# A helical minibinder against a Lachnospiraceae DUF3991 protein

The binder covers a mixed aromatic and charged surface on a DUF3991 domain-containing protein from Lachnospiraceae. Its first helix lies along a strand and the acidic loop that follows, while its second faces tyrosine, carboxylate and arginine side chains nearby.

Target sequence: MRRQRFSREQIAEADQRDILGVARELNLKLEKRKNTYKVPGYGGLYITPMKNAFHCFSADMSRENNCGGGPIQLVMFIHQCTFIESVSYLLGIKGLDTYKREPVEEKEIEFSLPERSDSFRNIYAYLIKTRKIDRWVVDQFIKEKMLYENKYHSCVFVGYDYDGNPRHAAIRGTMTSKAFKGETRGSDKRFAFHRSGENKMLHVYESPIDMMSYLTLYPDAIKDHHVALCCLADTSLQEYVKHYDIQRIFLHLDNDEWGRNQTEKLKDFYGKTYDIWDESPFDGYKDFNEQLAGRKG

Starting binder, 84 residues: MTEEERRRRRARRLRSIFQLAKAILEAMRKRGADPATTDRIEALRAAFRMSSPDASEEEVEEFLAELRRLAPDYEAYFEAFDRQ

Here is the predicted structure of the unmutated complex.
Amino acid sequence: MRRQRFSREQIAEADQRDILGVARELNLKLEKRKNTYKVPGYGGLYITPMKNAFHCFSADMSRENNCGGGPIQLVMFIHQCTFIESVSYLLGIKGLDTYKREPVEEKEIEFSLPERSDSFRNIYAYLIKTRKIDRWVVDQFIKEKMLYENKYHSCVFVGYDYDGNPRHAAIRGTMTSKAFKGETRGSDKRFAFHRSGENKMLHVYESPIDMMSYLTLYPDAIKDHHVALCCLADTSLQEYVKHYDIQRIFLHLDNDEWGRNQTEKLKDFYGKTYDIWDESPFDGYKDFNEQLAGRKG
Amino acid sequence: MTEEERRRRRARRLRSIFQLAKAILEAMRKRGADPATTDRIEALRAAFRMSSPDASEEEVEEFLAELRRLAPDYEAYFEAFDRQ
């Protein structure tokens, strides 16, 4: 194996290659969207030319540590090659010896729930001891068949359609701070994790763990409606408001750049119809789970 | 003023009150205020979230009065709120 190293300047040169140009060199099919290009067949692969970056949203791809980045990472993703091989290609030094990952036909993928474990031991330990969520919250979601442990000892957060059929499953690993996070193949984002309430107030979160953290901090909210986005889009929120008489929406998105930008977009879109309240985590916390953990200690 | 305009004005007022309480709470915590006091303000704010859709103006004024009593050194926040 050659032990080629590239200088910081060479890596920067490779990283500055135009990502659309690179995508064309790799013979990728590009479908124009408003501000992005979709690369069909790779599980939700999108290129954002303005950022010179790509992201991939498939659960199968999330195991590769968030499958995103610049031109170097795009070459690595498509050809399944090393960092050194990608840089060498982008600098024009050497061609790629690895075969391109072939696109998968995006025909109908049948959804099925992950195989469950006979136990809840690992998700109880994770959610209560590691994430500081109150037991009554965990028990409530398990009782309602919205939460269980799969055979890999991960949390499975089940989203039902409005006929009561499971159509979405968000997955969260329990073993490390870099725990696995994704969704089951065939999940329909319209039906991401949600729970109906008794009034006209709706709470919106980025994830099921944010939802459970908020309910631990503010138990009376159990009477309200709740929906998790579980992705970059607001698809589940758009669907939820079709099915319930909602008047006020509380936005509980993260205090990072994406969360604050998405909050403004949702306020603009939904504010014409709904009383929108921005209820982000308190200053100093990225999300409600951090806020919960900070309160305990 | 139309009824729709009155309703929208009330909604803006309630949102502003909710945000005022958050701003005061965060400022107090940054300055190291007594946790018992800041925890009470947080609970008061959460109760306002639950009650505010149907709260009378008397109930809203009682909320503001209690917030002021718990945050006596933060009059500037109330003055800025009153000017909007």

All structures and binding effects here are model predictions, and experiments might show something different. Each trial makes one or two replacements in the binder and is compared with the reference, the best design up to that point.

## Target Y218 and the acidic loop

Trial 1 replaces A with M at position 46, in helix 2, and predicted binding is reduced. Alanine already rests against target Y218, and the longer methionine finds no additional partner. Binder L14 also loses contact with target W277, so the extra bulk may disturb how the helices sit.

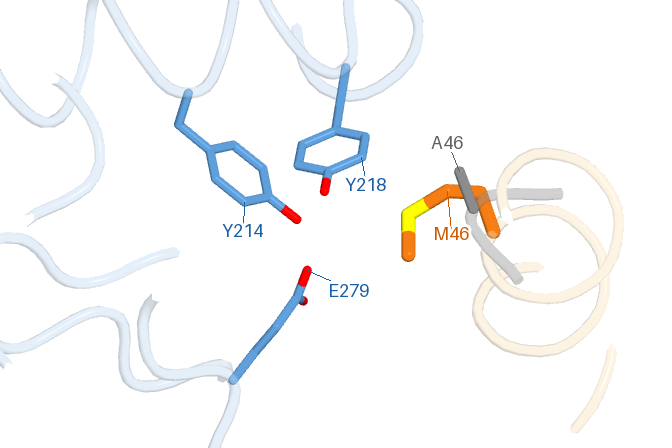
A to M at position 46 near target Y214, Y218 and E279, with the old side chain gray, the new one orange and target residues blue. Throughout, dashed lines are the polar contacts of just the one model drawn; the text follows the consensus of the predictions, so the two can differ.

In trial 2, E to D at position 26 in helix 1 reduces predicted binding. Both acids touch target F282 and D283 and hydrogen-bond to the D283 backbone, but the shorter aspartate holds its negative charge close to that of D283. Repulsion is a plausible cause, along with binder K22 losing its hydrogen bonds to target S280.

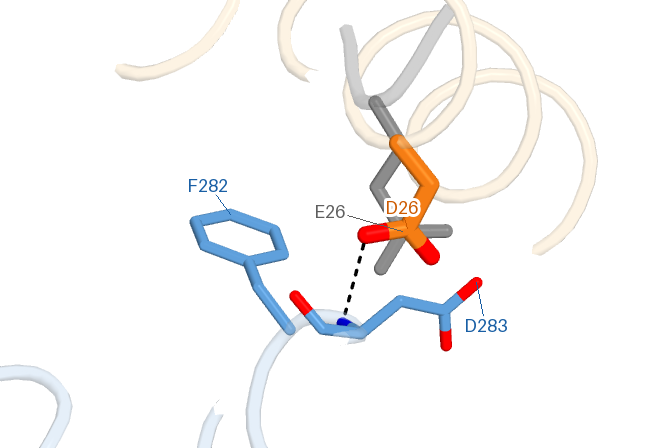
E to D at position 26, beside target F282 and D283.

## The end of helix 2

Trial 3 changes P to L at position 53. Predicted binding is improved, and this design becomes the reference. Proline touches only target R248, whereas leucine also reaches K200, M201 and Q247. The gain probably comes from a longer nonpolar side chain settling against the methionine and the hydrocarbon portions of its polar neighbours.

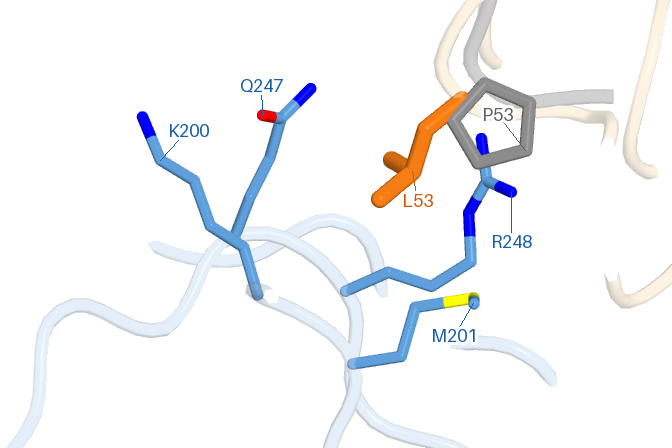
P to L at position 53, with target K200, M201, Q247 and R248.

## Helix 2 along the target surface

Trial 4 combines K to H at position 30 with A to W at position 46, and predicted binding is reduced. In the reference, binder K30 on helix 1 forms a salt bridge with target D283; histidine makes no lasting contact. Tryptophan spreads from target Y218 onto Y214, D220 and A221, while binder R49 loses its packing against H203 and A221. Either the missing charge pair or crowding could be responsible.

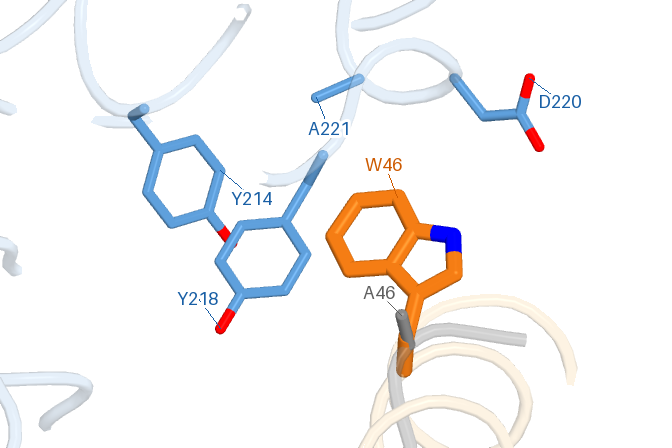
A to W at position 46, among target Y214, Y218, D220 and A221.

Predicted binding is greatly reduced in trial 5, with A to L at position 46. Leucine, like alanine, touches only target Y218. Binder R49 again leaves H203 and A221, and binder M50 moves from target D220 to M201. All three larger residues tried here fare poorly, suggesting limited room, although the contacts do not explain why leucine costs the most.

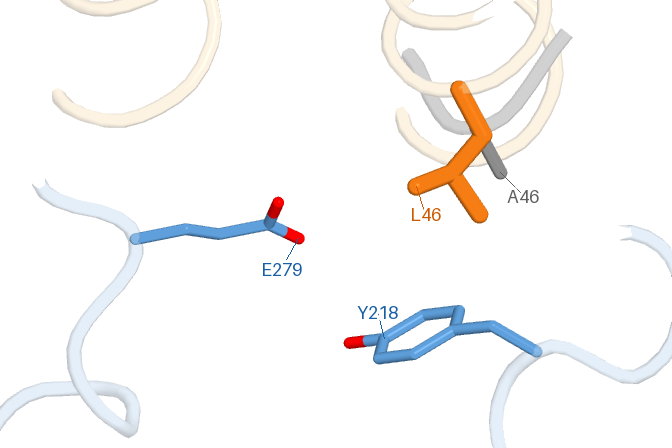
A to L at position 46, near target Y218 and E279.

Trial 6 pairs L to P at position 53 with E to R at position 66, and predicted binding is sharply reduced. Position 66, in helix 3, stays clear of the target with either residue. Proline gives up leucine's contacts with target K200 and M201 and only grazes Q247 and R248. That loss is the likelier cause, given trial 3, though the charge reversal may contribute.

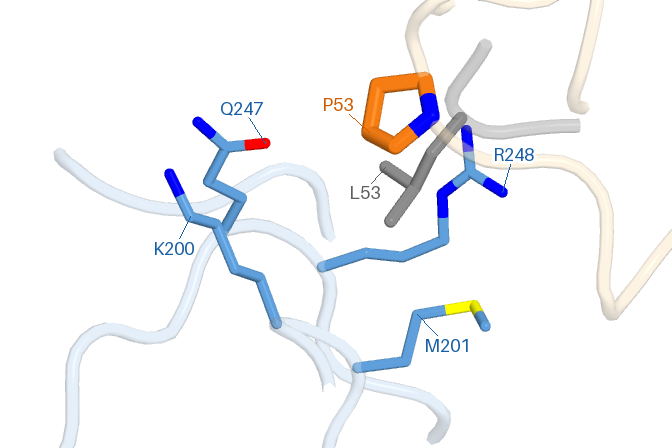
L to P at position 53, facing target K200, M201, Q247 and R248.

## Charged side chains around target E279

In trial 7, R to L at position 45 and E to D at position 57 together reduce predicted binding. Binder R45, in helix 2, forms a salt bridge with target E279, while leucine has no stable partner. Neither acid at position 57, in helix 3, engages the target. The lost bridge is one candidate, but binder Q-free neighbours shift too: E26 loses packing on target D283, and E42 on F282.

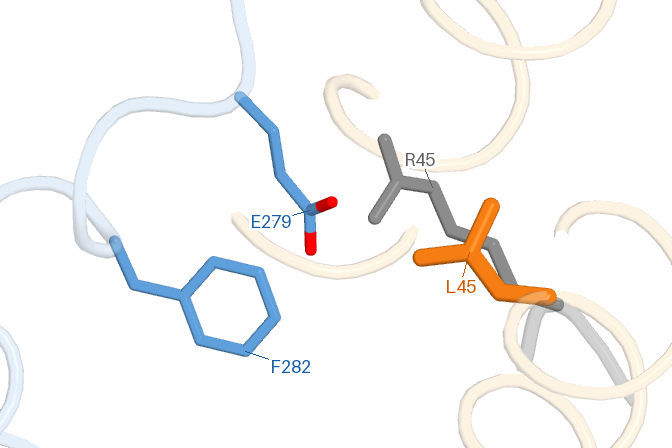
R to L at position 45, near target E279 and F282.

Trial 8 introduces R to L at position 15 and K to L at position 22, both in helix 1. Predicted binding is reduced by a wide margin. The leucines still lie against target W277 and F282, respectively, but R15's salt bridge to target D275 and K22's hydrogen bonds to S280 are gone. Nonpolar contact alone seems a poor substitute, though the two effects cannot be separated.

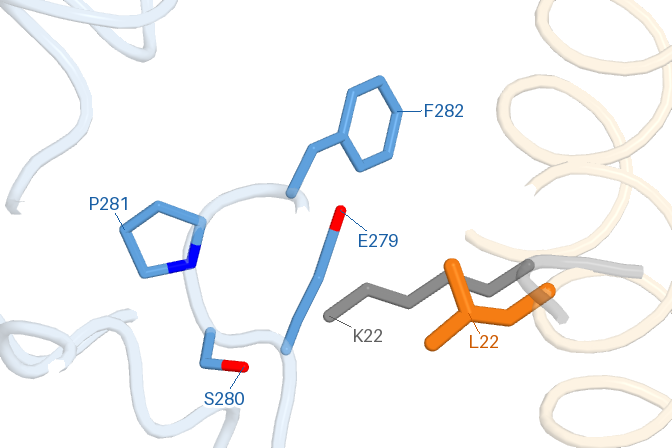
K to L at position 22, alongside target E279, S280, P281 and F282.

With E to D at position 42 and R to Q at position 49, both in helix 2, trial 9 shows reduced predicted binding. Aspartate keeps glutamate's hydrogen bond to target Y218 and its packing on Y218 and F282. Glutamine still touches target F250 and bonds to Y214 and, through a backbone interaction, R248, but it lacks arginine's salt bridge to D224 and contacts with H203 and A221. This points tentatively to position 49.

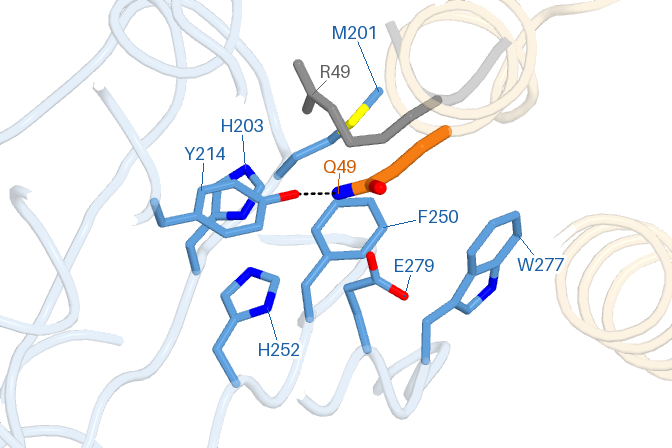
R to Q at position 49, with target M201, H203, Y214, F250, H252, W277 and E279.

Trial 10 makes L to D at position 25 and R to E at position 45, leaving predicted binding essentially unchanged. Aspartate touches target F282 as leucine does. Glutamate loses the bridge to target E279 and only brushes Y218, but binder K22 now pairs with E279, which may compensate. The R45 bridge thus appears dispensable, and its loss alone is unlikely to explain trial 7.

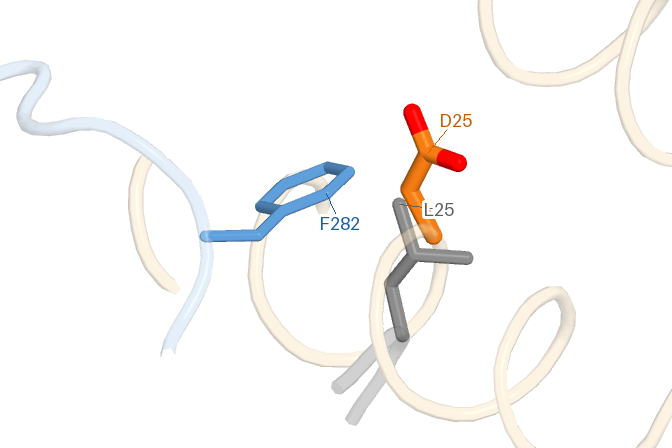
L to D at position 25, against target F282.

## The two ends of the interface

Trial 11 couples R to K at position 29 with L to P at position 53, and predicted binding is strongly reduced. On helix 1, lysine settles against target F282, which arginine hardly reaches. Proline retains only target R248 of leucine's four partners, and binder R49 swaps its salt bridge from target D224 to E279. As in trial 6, the lost leucine packing is the probable cause.

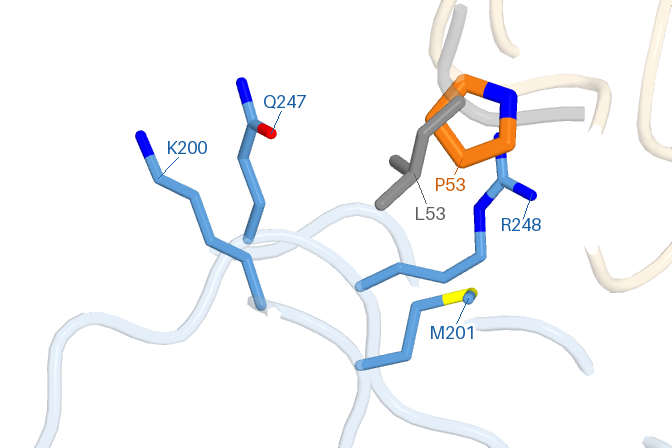
L to P at position 53, shown with target K200, M201, Q247 and R248.

In trial 12, K to R at position 22 leaves predicted binding about the same. Arginine preserves lysine's contacts with target S280 and F282, adding a salt bridge to E279 and a hydrogen bond to the P281 backbone. Meanwhile, binder R49 loses its bridge to target D224 and binder E26 sits close to the like-charged D283, perhaps cancelling the gains.

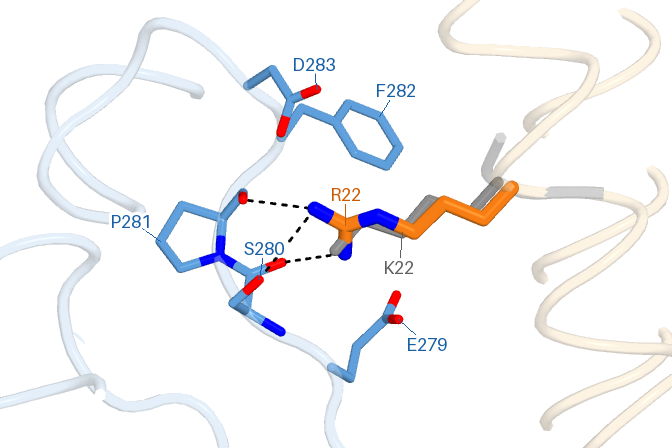
K to R at position 22, with target E279, S280, P281, F282 and D283.

## Target D224 and D283

Trial 13 brings E to Q at position 26 and M to Y at position 50. Predicted binding is improved, and both replacements enter the reference. Glutamine keeps glutamate's contacts with target F282 and D283, removes a negative charge and adds a hydrogen bond to D283. On helix 2, methionine touches target D220, whereas tyrosine lies against M201, K223 and D224 and hydrogen-bonds to D224. Each offers a hydrogen-bond donor to a carboxylate, so either or both may account for the gain.

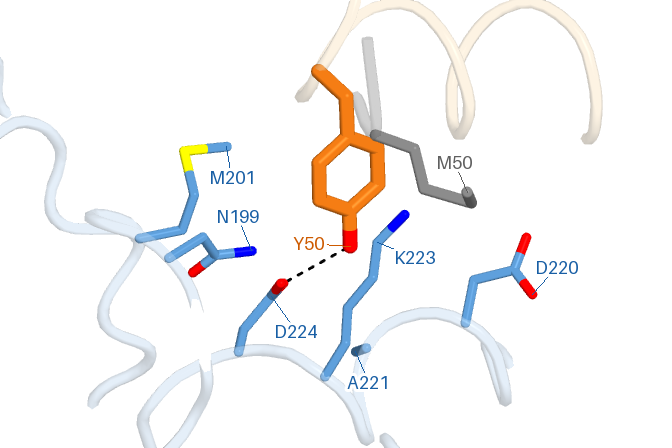
M to Y at position 50, among target N199, M201, D220, A221, K223 and D224.

## The strand around target W277

Predicted binding is effectively unchanged in trial 14, which makes R to Q at position 15 and F to V at position 48. Glutamine trades arginine's salt bridge for hydrogen bonds to target D275 and the I276 backbone, and stays on W277. Valine, in helix 2, touches W277 as phenylalanine does. Binder L53 loses contact with target M201 and R248, while binder R45 regains its bridge to E279, so these shifts may balance.

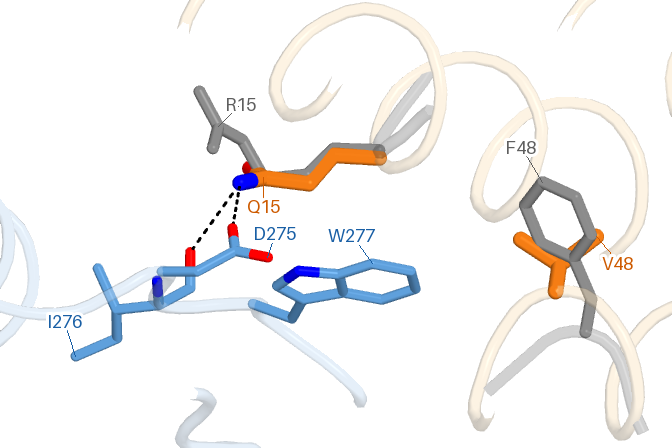
R to Q at position 15 and F to V at position 48, near target D275, I276 and W277.

Trial 15 makes R to W at position 15 and R to V at position 29, and predicted binding is reduced. Tryptophan lies against target W277 but loses arginine's bond to D275, and binder Q19 loses its hydrogen bond to the target D278 backbone. Valine gives up only a marginal contact with F282. Alongside trials 8 and 14, this suggests that position 15 benefits from a polar link to D275, although it is never changed alone.

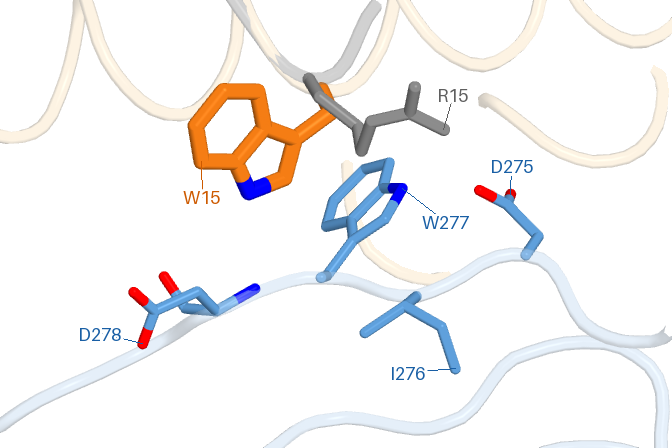
R to W at position 15, along target D275, I276, W277 and D278.

## What the predictions favor

The best design comes from trial 13 and carries P to L at position 53, E to Q at position 26 and M to Y at position 50. Its predicted binding is greatly improved over the start, and its interface is modelled with confidence.

Final binder: MTEEERRRRRARRLRSIFQLAKAILQAMRKRGADPATTDRIEALRAAFRYSSLDASEEEVEEFLAELRRLAPDYEAYFEAFDRQ

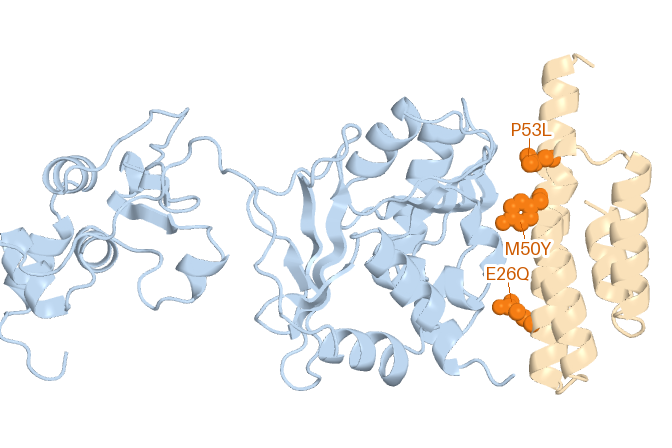
The final complex, with the target pale blue, the binder pale orange and side chains that differ from the start as orange spheres.

On binder helix 1, the predictions favor side chains that both pack and hydrogen-bond: R or Q at position 15 for target D275 and W277, K or R at position 22 for S280 and F282, and neutral Q at position 26 for D283. Binder L14, F18 and F48 cover target W277.

On helix 2, the clearest preference is leucine at position 53, against target M201 and R248. The predictions also favor a small alanine at position 46 beside Y218, arginine at position 49 within reach of a target carboxylate, and tyrosine at position 50 bonding to D224, though the last two rest on paired replacements.

They argue against proline at position 53, bulk at position 46, aspartate at position 26, and hydrophobic replacements that remove the polar bonds at positions 15 and 22.